Researcher: What surface does this minibinder cover?

Modeller: It lies across several strands, a loop and a neighbouring helical region of a DUF600 family protein from Micromonospora. All structures and binding effects here are computed, not measured.

Researcher: The target sequence is: MRGAVVPDGRDSDIITRIGQILLSVLPDNAETIIANGETDVDYANASLELRGPDGKAFYFSWDDNPDEAVDEITDLLIDLRQVMIDDGGDPWYGFTMAVQRDGAFEVDFSYEPPAD

The 76-residue binder starts as: MAEYAERRARRQLERHGIRIEEIRLVEEDEEEGIYIFHVLAEDGERYAVEVPVREGPEGEPPARSIQIFPDPDFPR

This is the structural model for those sequences.
Amino acid sequence: MRGAVVPDGRDSDIITRIGQILLSVLPDNAETIIANGETDVDYANASLELRGPDGKAFYFSWDDNPDEAVDEITDLLIDLRQVMIDDGGDPWYGFTMAVQRDGAFEVDFSYEPPAD
Amino acid sequence: MAEYAERRARRQLERHGIRIEEIRLVEEDEEEGIYIFHVLAEDGERYAVEVPVREGPEGEPPARSIQIFPDPDFPR
Repeated sequence: MRGAVVPDGRDSDIITRIGQILLSVLPDNAETIIANGETDVDYANASLELRGPDGKAFYFSWDDNPDEAVDEITDLLIDLRQVMIDDGGDPWYGFTMAVQRDGAFEVDFSYEPPAD
Repeated sequence: MAEYAERRARRQLERHGIRIEEIRLVEEDEEEGIYIFHVLAEDGERYAVEVPVREGPEGEPPARSIQIFPDPDFPR
């Protein structure tokens, strides 16, 4: 994670925006929303998981699926990866972000390329 | 494209910790680039997985915005 340092908030701003999107679609019956993503050059995919107060995973119904939010998140992931590479970071291929109802969040990156 | 879509569905299910007992392609819309799979997990849970295939760089369509849904209509 330590590349050439250029002080900027671009990666932080993108992460914050992803978190805001996730929070905006968090339904009342969940305490946590999780985005699991994969990236490569000019590519990202993301899928969402919800967790209720009991910690059990569940998923959006077809009628409630936030398709537009997911598409925006994948675009942001492409931008985030490129910004971090441009700042001298190693390329990453996996992304996990968990956001709680109060706005607390955790982000993890995976640097292992996927086995095709 | 269906074989690619299935590989992506399997990978995403694995990222969510879902162990697959059976997966079947049940819907294919090549004009929209959407593939839908029904999945029986080893614990008996049932899911539908939507895999939209988007045009990517150099014309290769990456799977994007793969979504997992509960599938109450899958026969038990």

What does Ile66→Ala do? That binder loop residue rests against target Asn45.

Modeller: Predicted affinity stays about the same. Alanine only grazes target Ala46 and Ser47, suggesting that bulk here is dispensable. Only mutations that improve the prediction are carried forward, so the starting design stays.

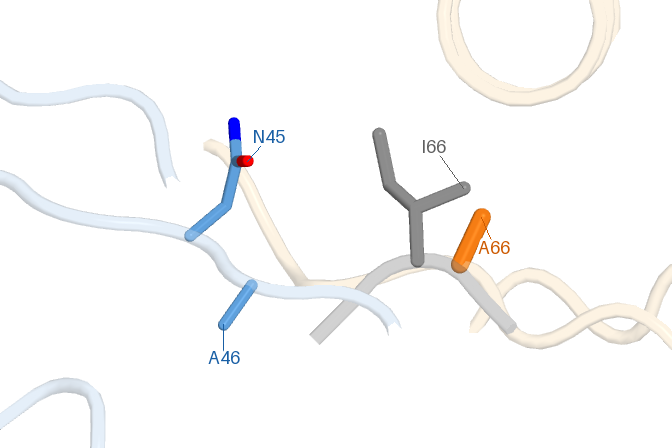
Binder Ile66→Ala near target Asn45 and Ala46, with the old side chain gray, the new one orange and target residues blue. These views use one predicted model apiece and draw its polar contacts as dashes; the text follows the consensus of the predictions, so the two can differ.

Researcher: What about Tyr47→Gln with Gln67→Phe, on the binder's strands? Tyr47 touches target Tyr59, while Gln67 meets target Val70 and hydrogen-bonds to the Ala46 backbone.

Modeller: The modelled interaction hardly changes. Gln47 scarcely reaches target Tyr59, while Phe67 lies against target Asn65, Asp67 and Val70. Gains may offset losses.

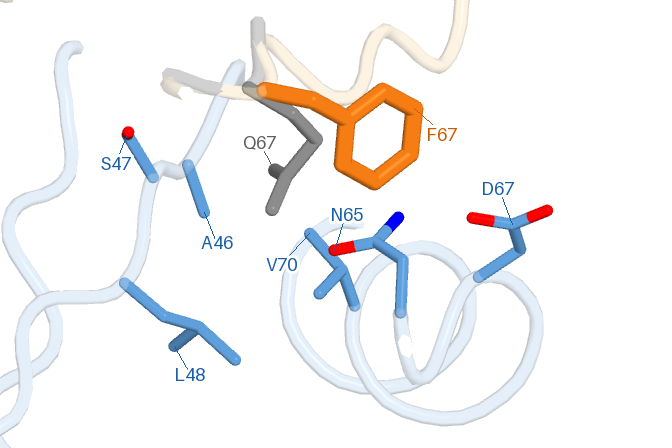
Gln67→Phe beside target Asn65, Asp67 and Val70.

Researcher: And Ile66→Gln with Pro70→Phe? Ile66 contacts target Asn45, and the strand residue Pro70 contacts target Tyr59.

Modeller: Predicted affinity is similar. The binder shifts, with Gln66 touching target Tyr43 and pairing backbones with Ala44 and Ala46, and Phe70 meeting target Ser47 and Tyr59. The binder's first helix loses some packing, perhaps cancelling any benefit.

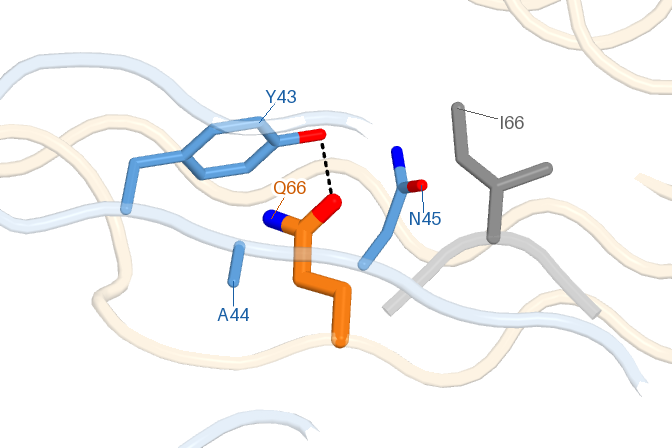
Ile66→Gln near target Tyr43, Ala44 and Asn45, with the old binder laid onto the new pose.

Researcher: How does Gln12→Tyr with Ile68→Met fare? Gln12, in that helix, hydrogen-bonds to target Ser47 and the Asn36 backbone. Ile68, on a strand, leans on target Tyr59.

Modeller: The modelled interaction gets weaker, and no reliable pose emerges. Tyrosine may be too large, or methionine may fit less well; this trial cannot separate them.

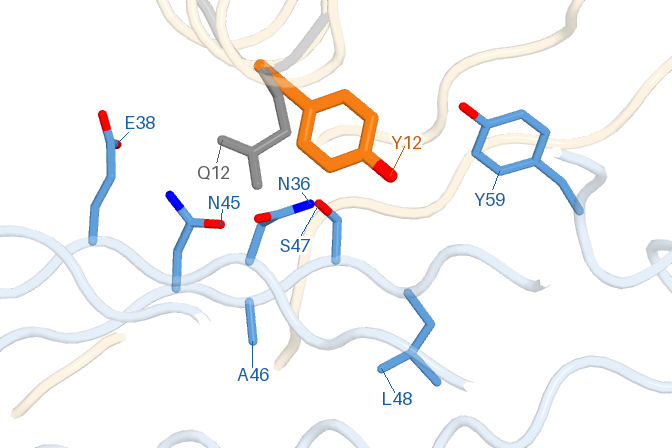
Gln12→Tyr, laid onto the earlier pose, near target Asn36, Asn45 and Ser47.

Researcher: What of Ile68→Tyr with Phe69→Tyr? Ile68 touches target Tyr59, and its neighbour Phe69 touches target Ser61, Trp62 and Asn65.

Modeller: Predicted affinity decreases, leaving the binder's placement uncertain. Extra bulk or hydroxyl groups might disrupt packing against this aromatic patch.

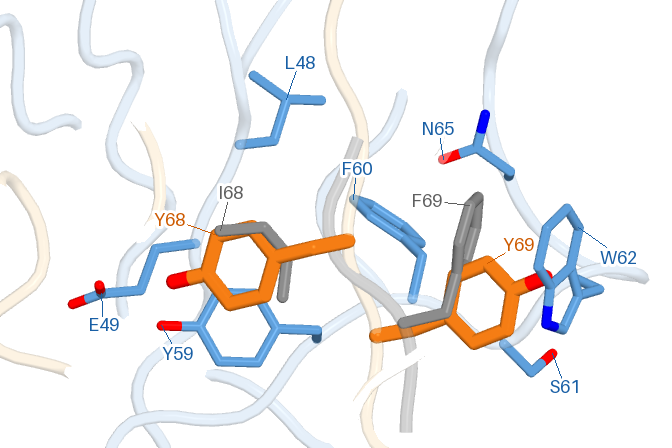
Ile68→Tyr and Phe69→Tyr, laid onto the earlier pose, near target Tyr59 and Trp62.

Researcher: Binder loop residue Ser65 touches target Val70 and hydrogen-bonds to Asp71. What follows Ser65→Gln?

Modeller: Little changes in predicted affinity. Glutamine keeps those contacts and adds a hydrogen bond to the target Asp67 backbone, apparently of little value.

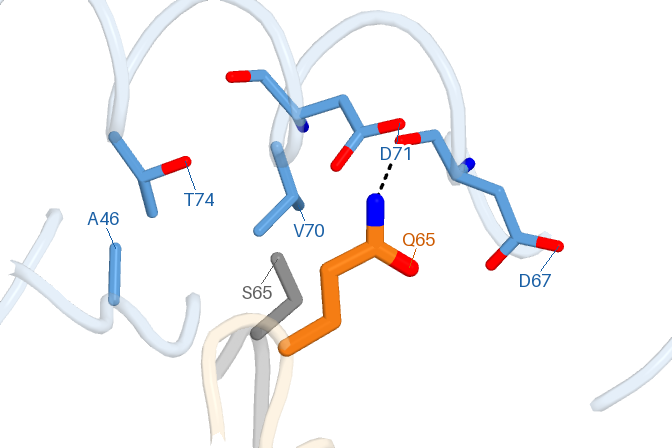
Ser65→Gln beside target Asp67, Val70 and Asp71.

Researcher: Take His16→Tyr with Arg64→Lys. From the binder's helix, His16 touches target Asn36 and hydrogen-bonds to Ser47, Glu49 and Tyr59. Its loop residue Arg64 hydrogen-bonds to target Thr74 and forms a salt bridge with Asp75.

Modeller: The modelled interaction weakens, with no dependable pose. Tyrosine probably cannot reproduce the bonding of histidine's ring nitrogens, though either mutation could be responsible.

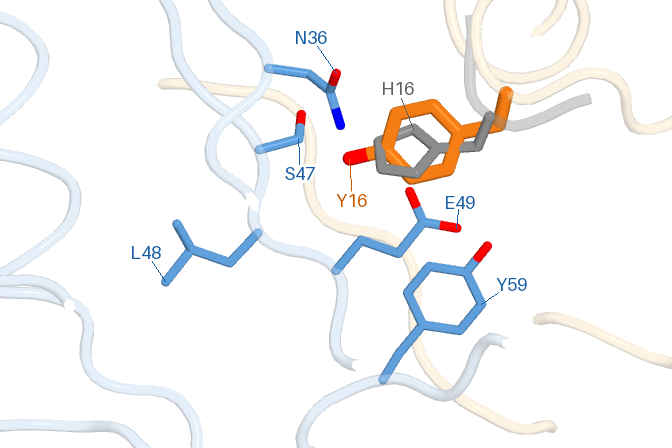
His16→Tyr near target Asn36, Ser47, Glu49 and Tyr59.

Researcher: And the strand mutations Pro62→Thr and Phe69→Met? Pro62 just brushes target Tyr43, while Phe69 sits against target Ser61, Trp62 and Asn65.

Modeller: Predicted affinity increases, making this the best design so far. Thr62 packs against target Tyr43, Met69 retains target Trp62 and Asn65, and binder Arg64 pairs backbones with target Ala46. Removing proline may free the backbone for that pairing, but neither mutation is isolated.

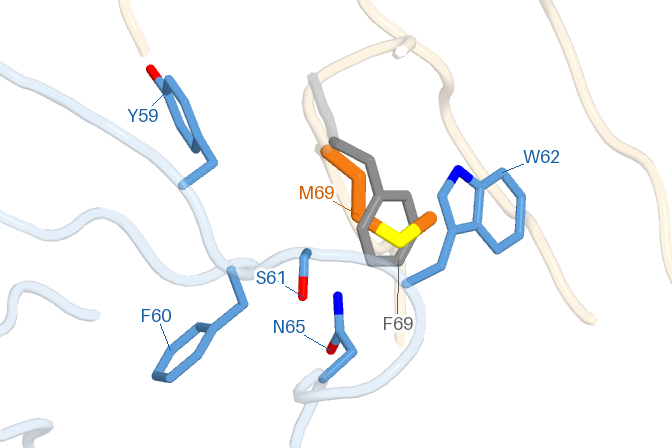
Phe69→Met beside target Ser61, Trp62 and Asn65.

Researcher: From there, what about Arg8→Glu with Ile66→Val? Helix residue Arg8 forms a salt bridge with target Glu38 and contacts Tyr43. Binder Ile66 touches target Asn45, and its backbone bonds to Ala46 and Ser47.

Modeller: The modelled interaction gets weaker. Glu8 hydrogen-bonds to target Tyr43 and Asn45 but brings a like charge near Glu38, while Val66 keeps only the pairing with target Ala46. Repulsion is plausible, since alanine was tolerated at 66.

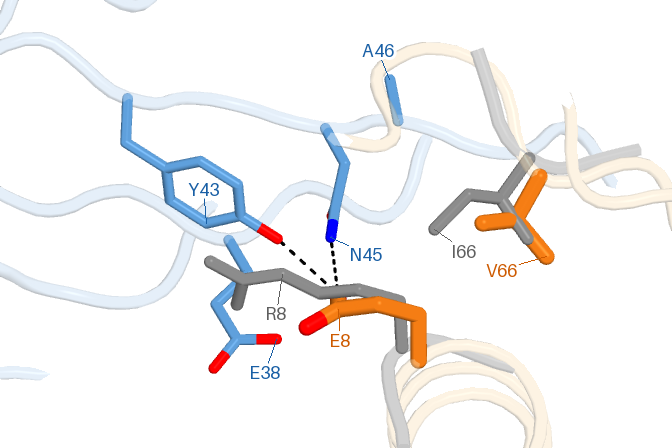
Arg8→Glu and Ile66→Val near target Glu38, Tyr43, Asn45 and Ala46.

Researcher: What happens with Ile36→Arg and Pro72→Ile? The binder's strand residue Ile36 touches target Trp62, and its loop residue Pro72 has no consistent partner.

Modeller: Predicted affinity decreases. Arg36 still meets target Trp62, Ile72 finds no lasting contact, and binder Ile66 loses its packing against target Asn45. These contacts do not clearly explain the decline.

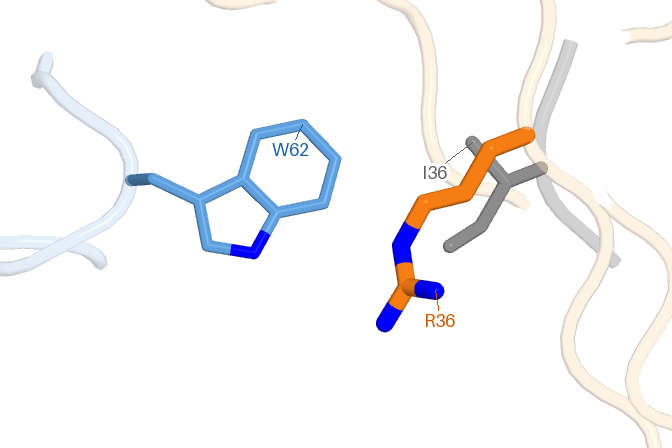
Ile36→Arg beside target Trp62.

Researcher: And His16→Gln alone? The histidine now hydrogen-bonds to target Asn36 and nestles against Ser47, Glu49 and Tyr59.

Modeller: The modelled interaction weakens, and the pose becomes uncertain. Glutamine can also hydrogen-bond, so the ring's shape probably matters.

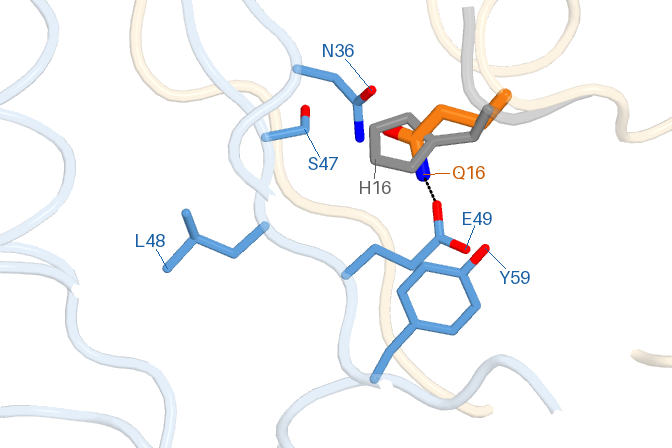
His16→Gln near target Asn36, Ser47, Glu49 and Tyr59.

Researcher: Binder Gln12 currently touches target Ser47 and bonds to Asn45 and the Asn36 backbone. What does Gln12→His do?

Modeller: It increases predicted affinity and is kept. His12 hydrogen-bonds to target Asn45 and Ser47, packing against them, Glu38 and Ala46. A compact polar ring seems to suit these strands, where tyrosine may have been too big.

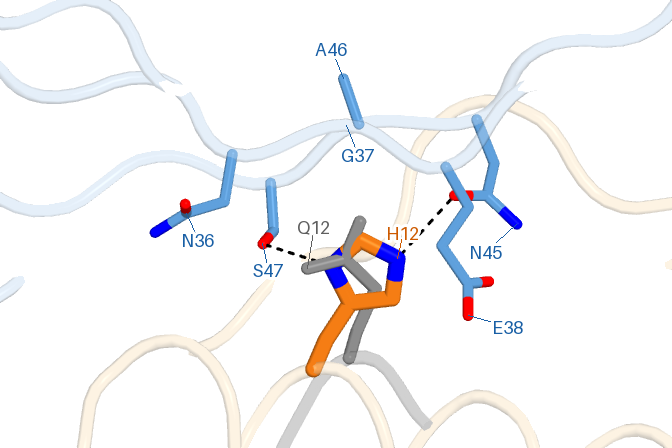
Gln12→His beside target Glu38, Asn45, Ala46 and Ser47.

Researcher: How about Gln67→Ile, where the glutamine now rests on target Asn65?

Modeller: The modelled interaction gets stronger, so isoleucine stays. It touches the same residue, while binder Arg15 gains a hydrogen bond to target Thr96 and some packing elsewhere disappears. The contacts offer no clear cause.

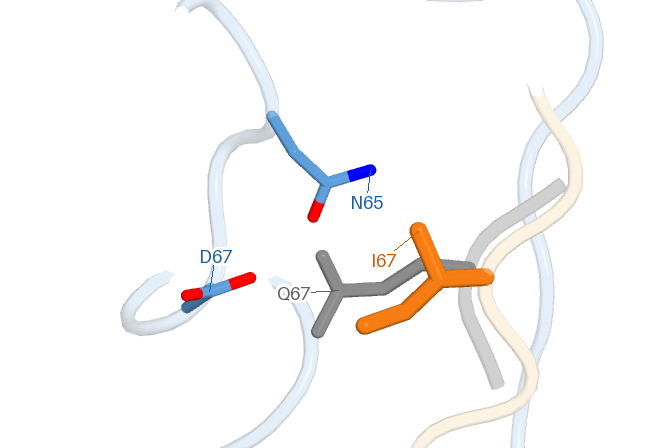
Gln67→Ile near target Asn65 and Asp67.

Researcher: Then Arg15→Leu with Ile67→Tyr? Helix residue Arg15 bonds to target Asn36 and Thr96 and touches Gly94. Binder Ile67 meets target Asn65.

Modeller: Predicted affinity increases, and both join the best design so far. Leu15 lies against target Asn36, and Tyr67 spans target Asn65 and Asp67. Broader ring packing or shedding a flexible charged side chain could contribute.

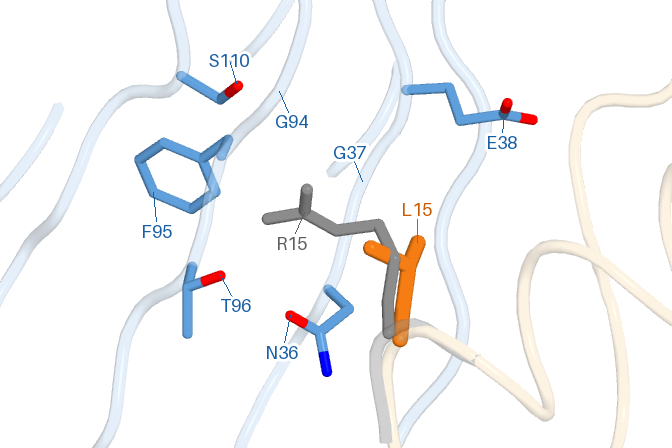
Arg15→Leu near target Asn36, Gly94 and Thr96.

Researcher: What about His16→Gln with Ile68→Asp? His16 bonds to target Asn36, Ser47 and Glu49, and Ile68 touches target Tyr59.

Modeller: The modelled interaction gets much weaker, without a trustworthy pose. Gln16 was already unfavourable alone, and putting a charge against the target's aromatic ring probably adds to the cost.

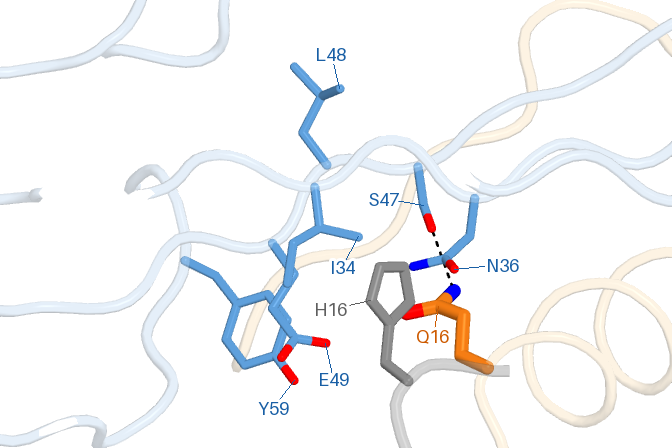
His16→Gln near target Asn36, Ser47, Leu48 and Glu49.

Researcher: Binder Met69 contacts target Ser61, Trp62 and Asn65. What does the reversal Met69→Phe do?

Modeller: Predicted affinity holds roughly level, so methionine stays. Phenylalanine covers the same residues. This hints that Thr62 drove the earlier paired gain, although the surrounding design has changed.

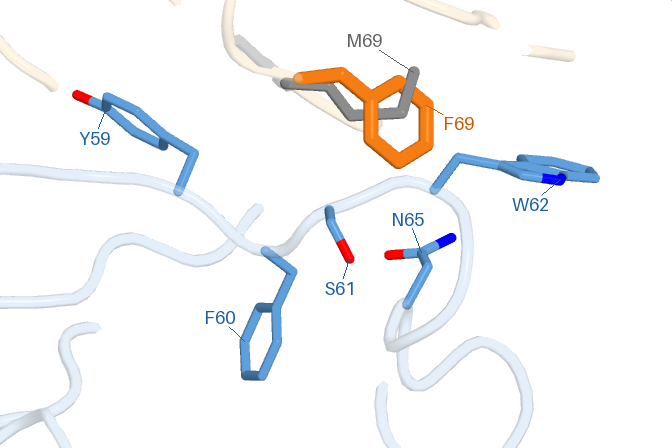
Met69→Phe beside target Ser61, Trp62 and Asn65.

Researcher: And Arg64→Lys alone? The arginine forms salt bridges with target Asp71 and Asp75, bonds to Thr74 and pairs backbones with Ala46.

Modeller: The modelled interaction is essentially unchanged, and arginine stays. Lysine preserves those contacts, suggesting that either positive side chain serves and that His16→Tyr caused the earlier paired loss.

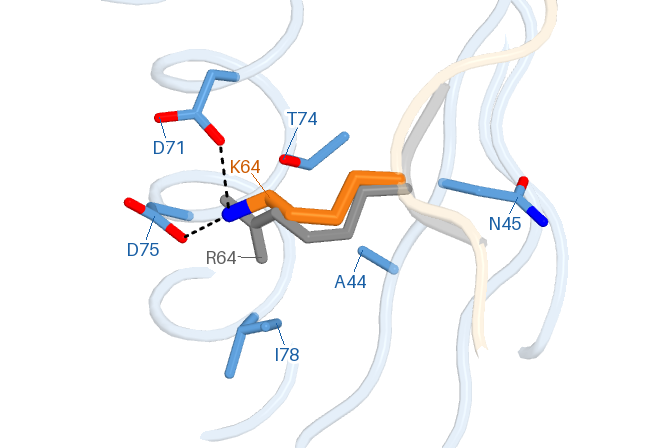
Arg64→Lys near target Asp71, Thr74 and Asp75.

Researcher: Which design is best overall?

Modeller: The one carrying Gln12→His, Arg15→Leu, Pro62→Thr, Gln67→Tyr and Phe69→Met. Its modelled interaction is far stronger than at the start, and its interface is confidently predicted.

Its sequence is: MAEYAERRARRHLELHGIRIEEIRLVEEDEEEGIYIFHVLAEDGERYAVEVPVREGPEGEPTARSIYIMPDPDFPR

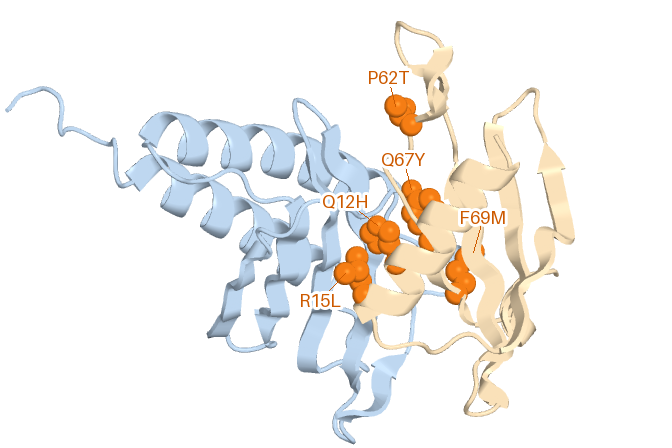
The final complex, with the target pale blue, the binder pale orange and side chains that differ from the start as orange spheres.

Researcher: So what does this target want from a binder?

Modeller: On the binder's helix, the predictions favour histidines at 12 and 16, whose compact rings pack and hydrogen-bond around target Ser47, and arginine at 8 facing target Glu38. In the loop, they favour a positive charge at 64 beside target Asp71 and Asp75, with backbone pairing to target Ala46.

The target's Tyr59 and Trp62 appear to suit hydrophobic partners: isoleucine at binder positions 36 and 68, and methionine or phenylalanine at 69. Isoleucine is favoured over glutamine at 67, while the binder's Tyr67, Leu15 and Thr62 have support only from paired mutations.

The predictions argue most directly against replacing binder His16. On the less certain evidence of paired trials, they also discourage a negative charge at 8, tyrosine at 12, arginine at 36 and giving up Ile68.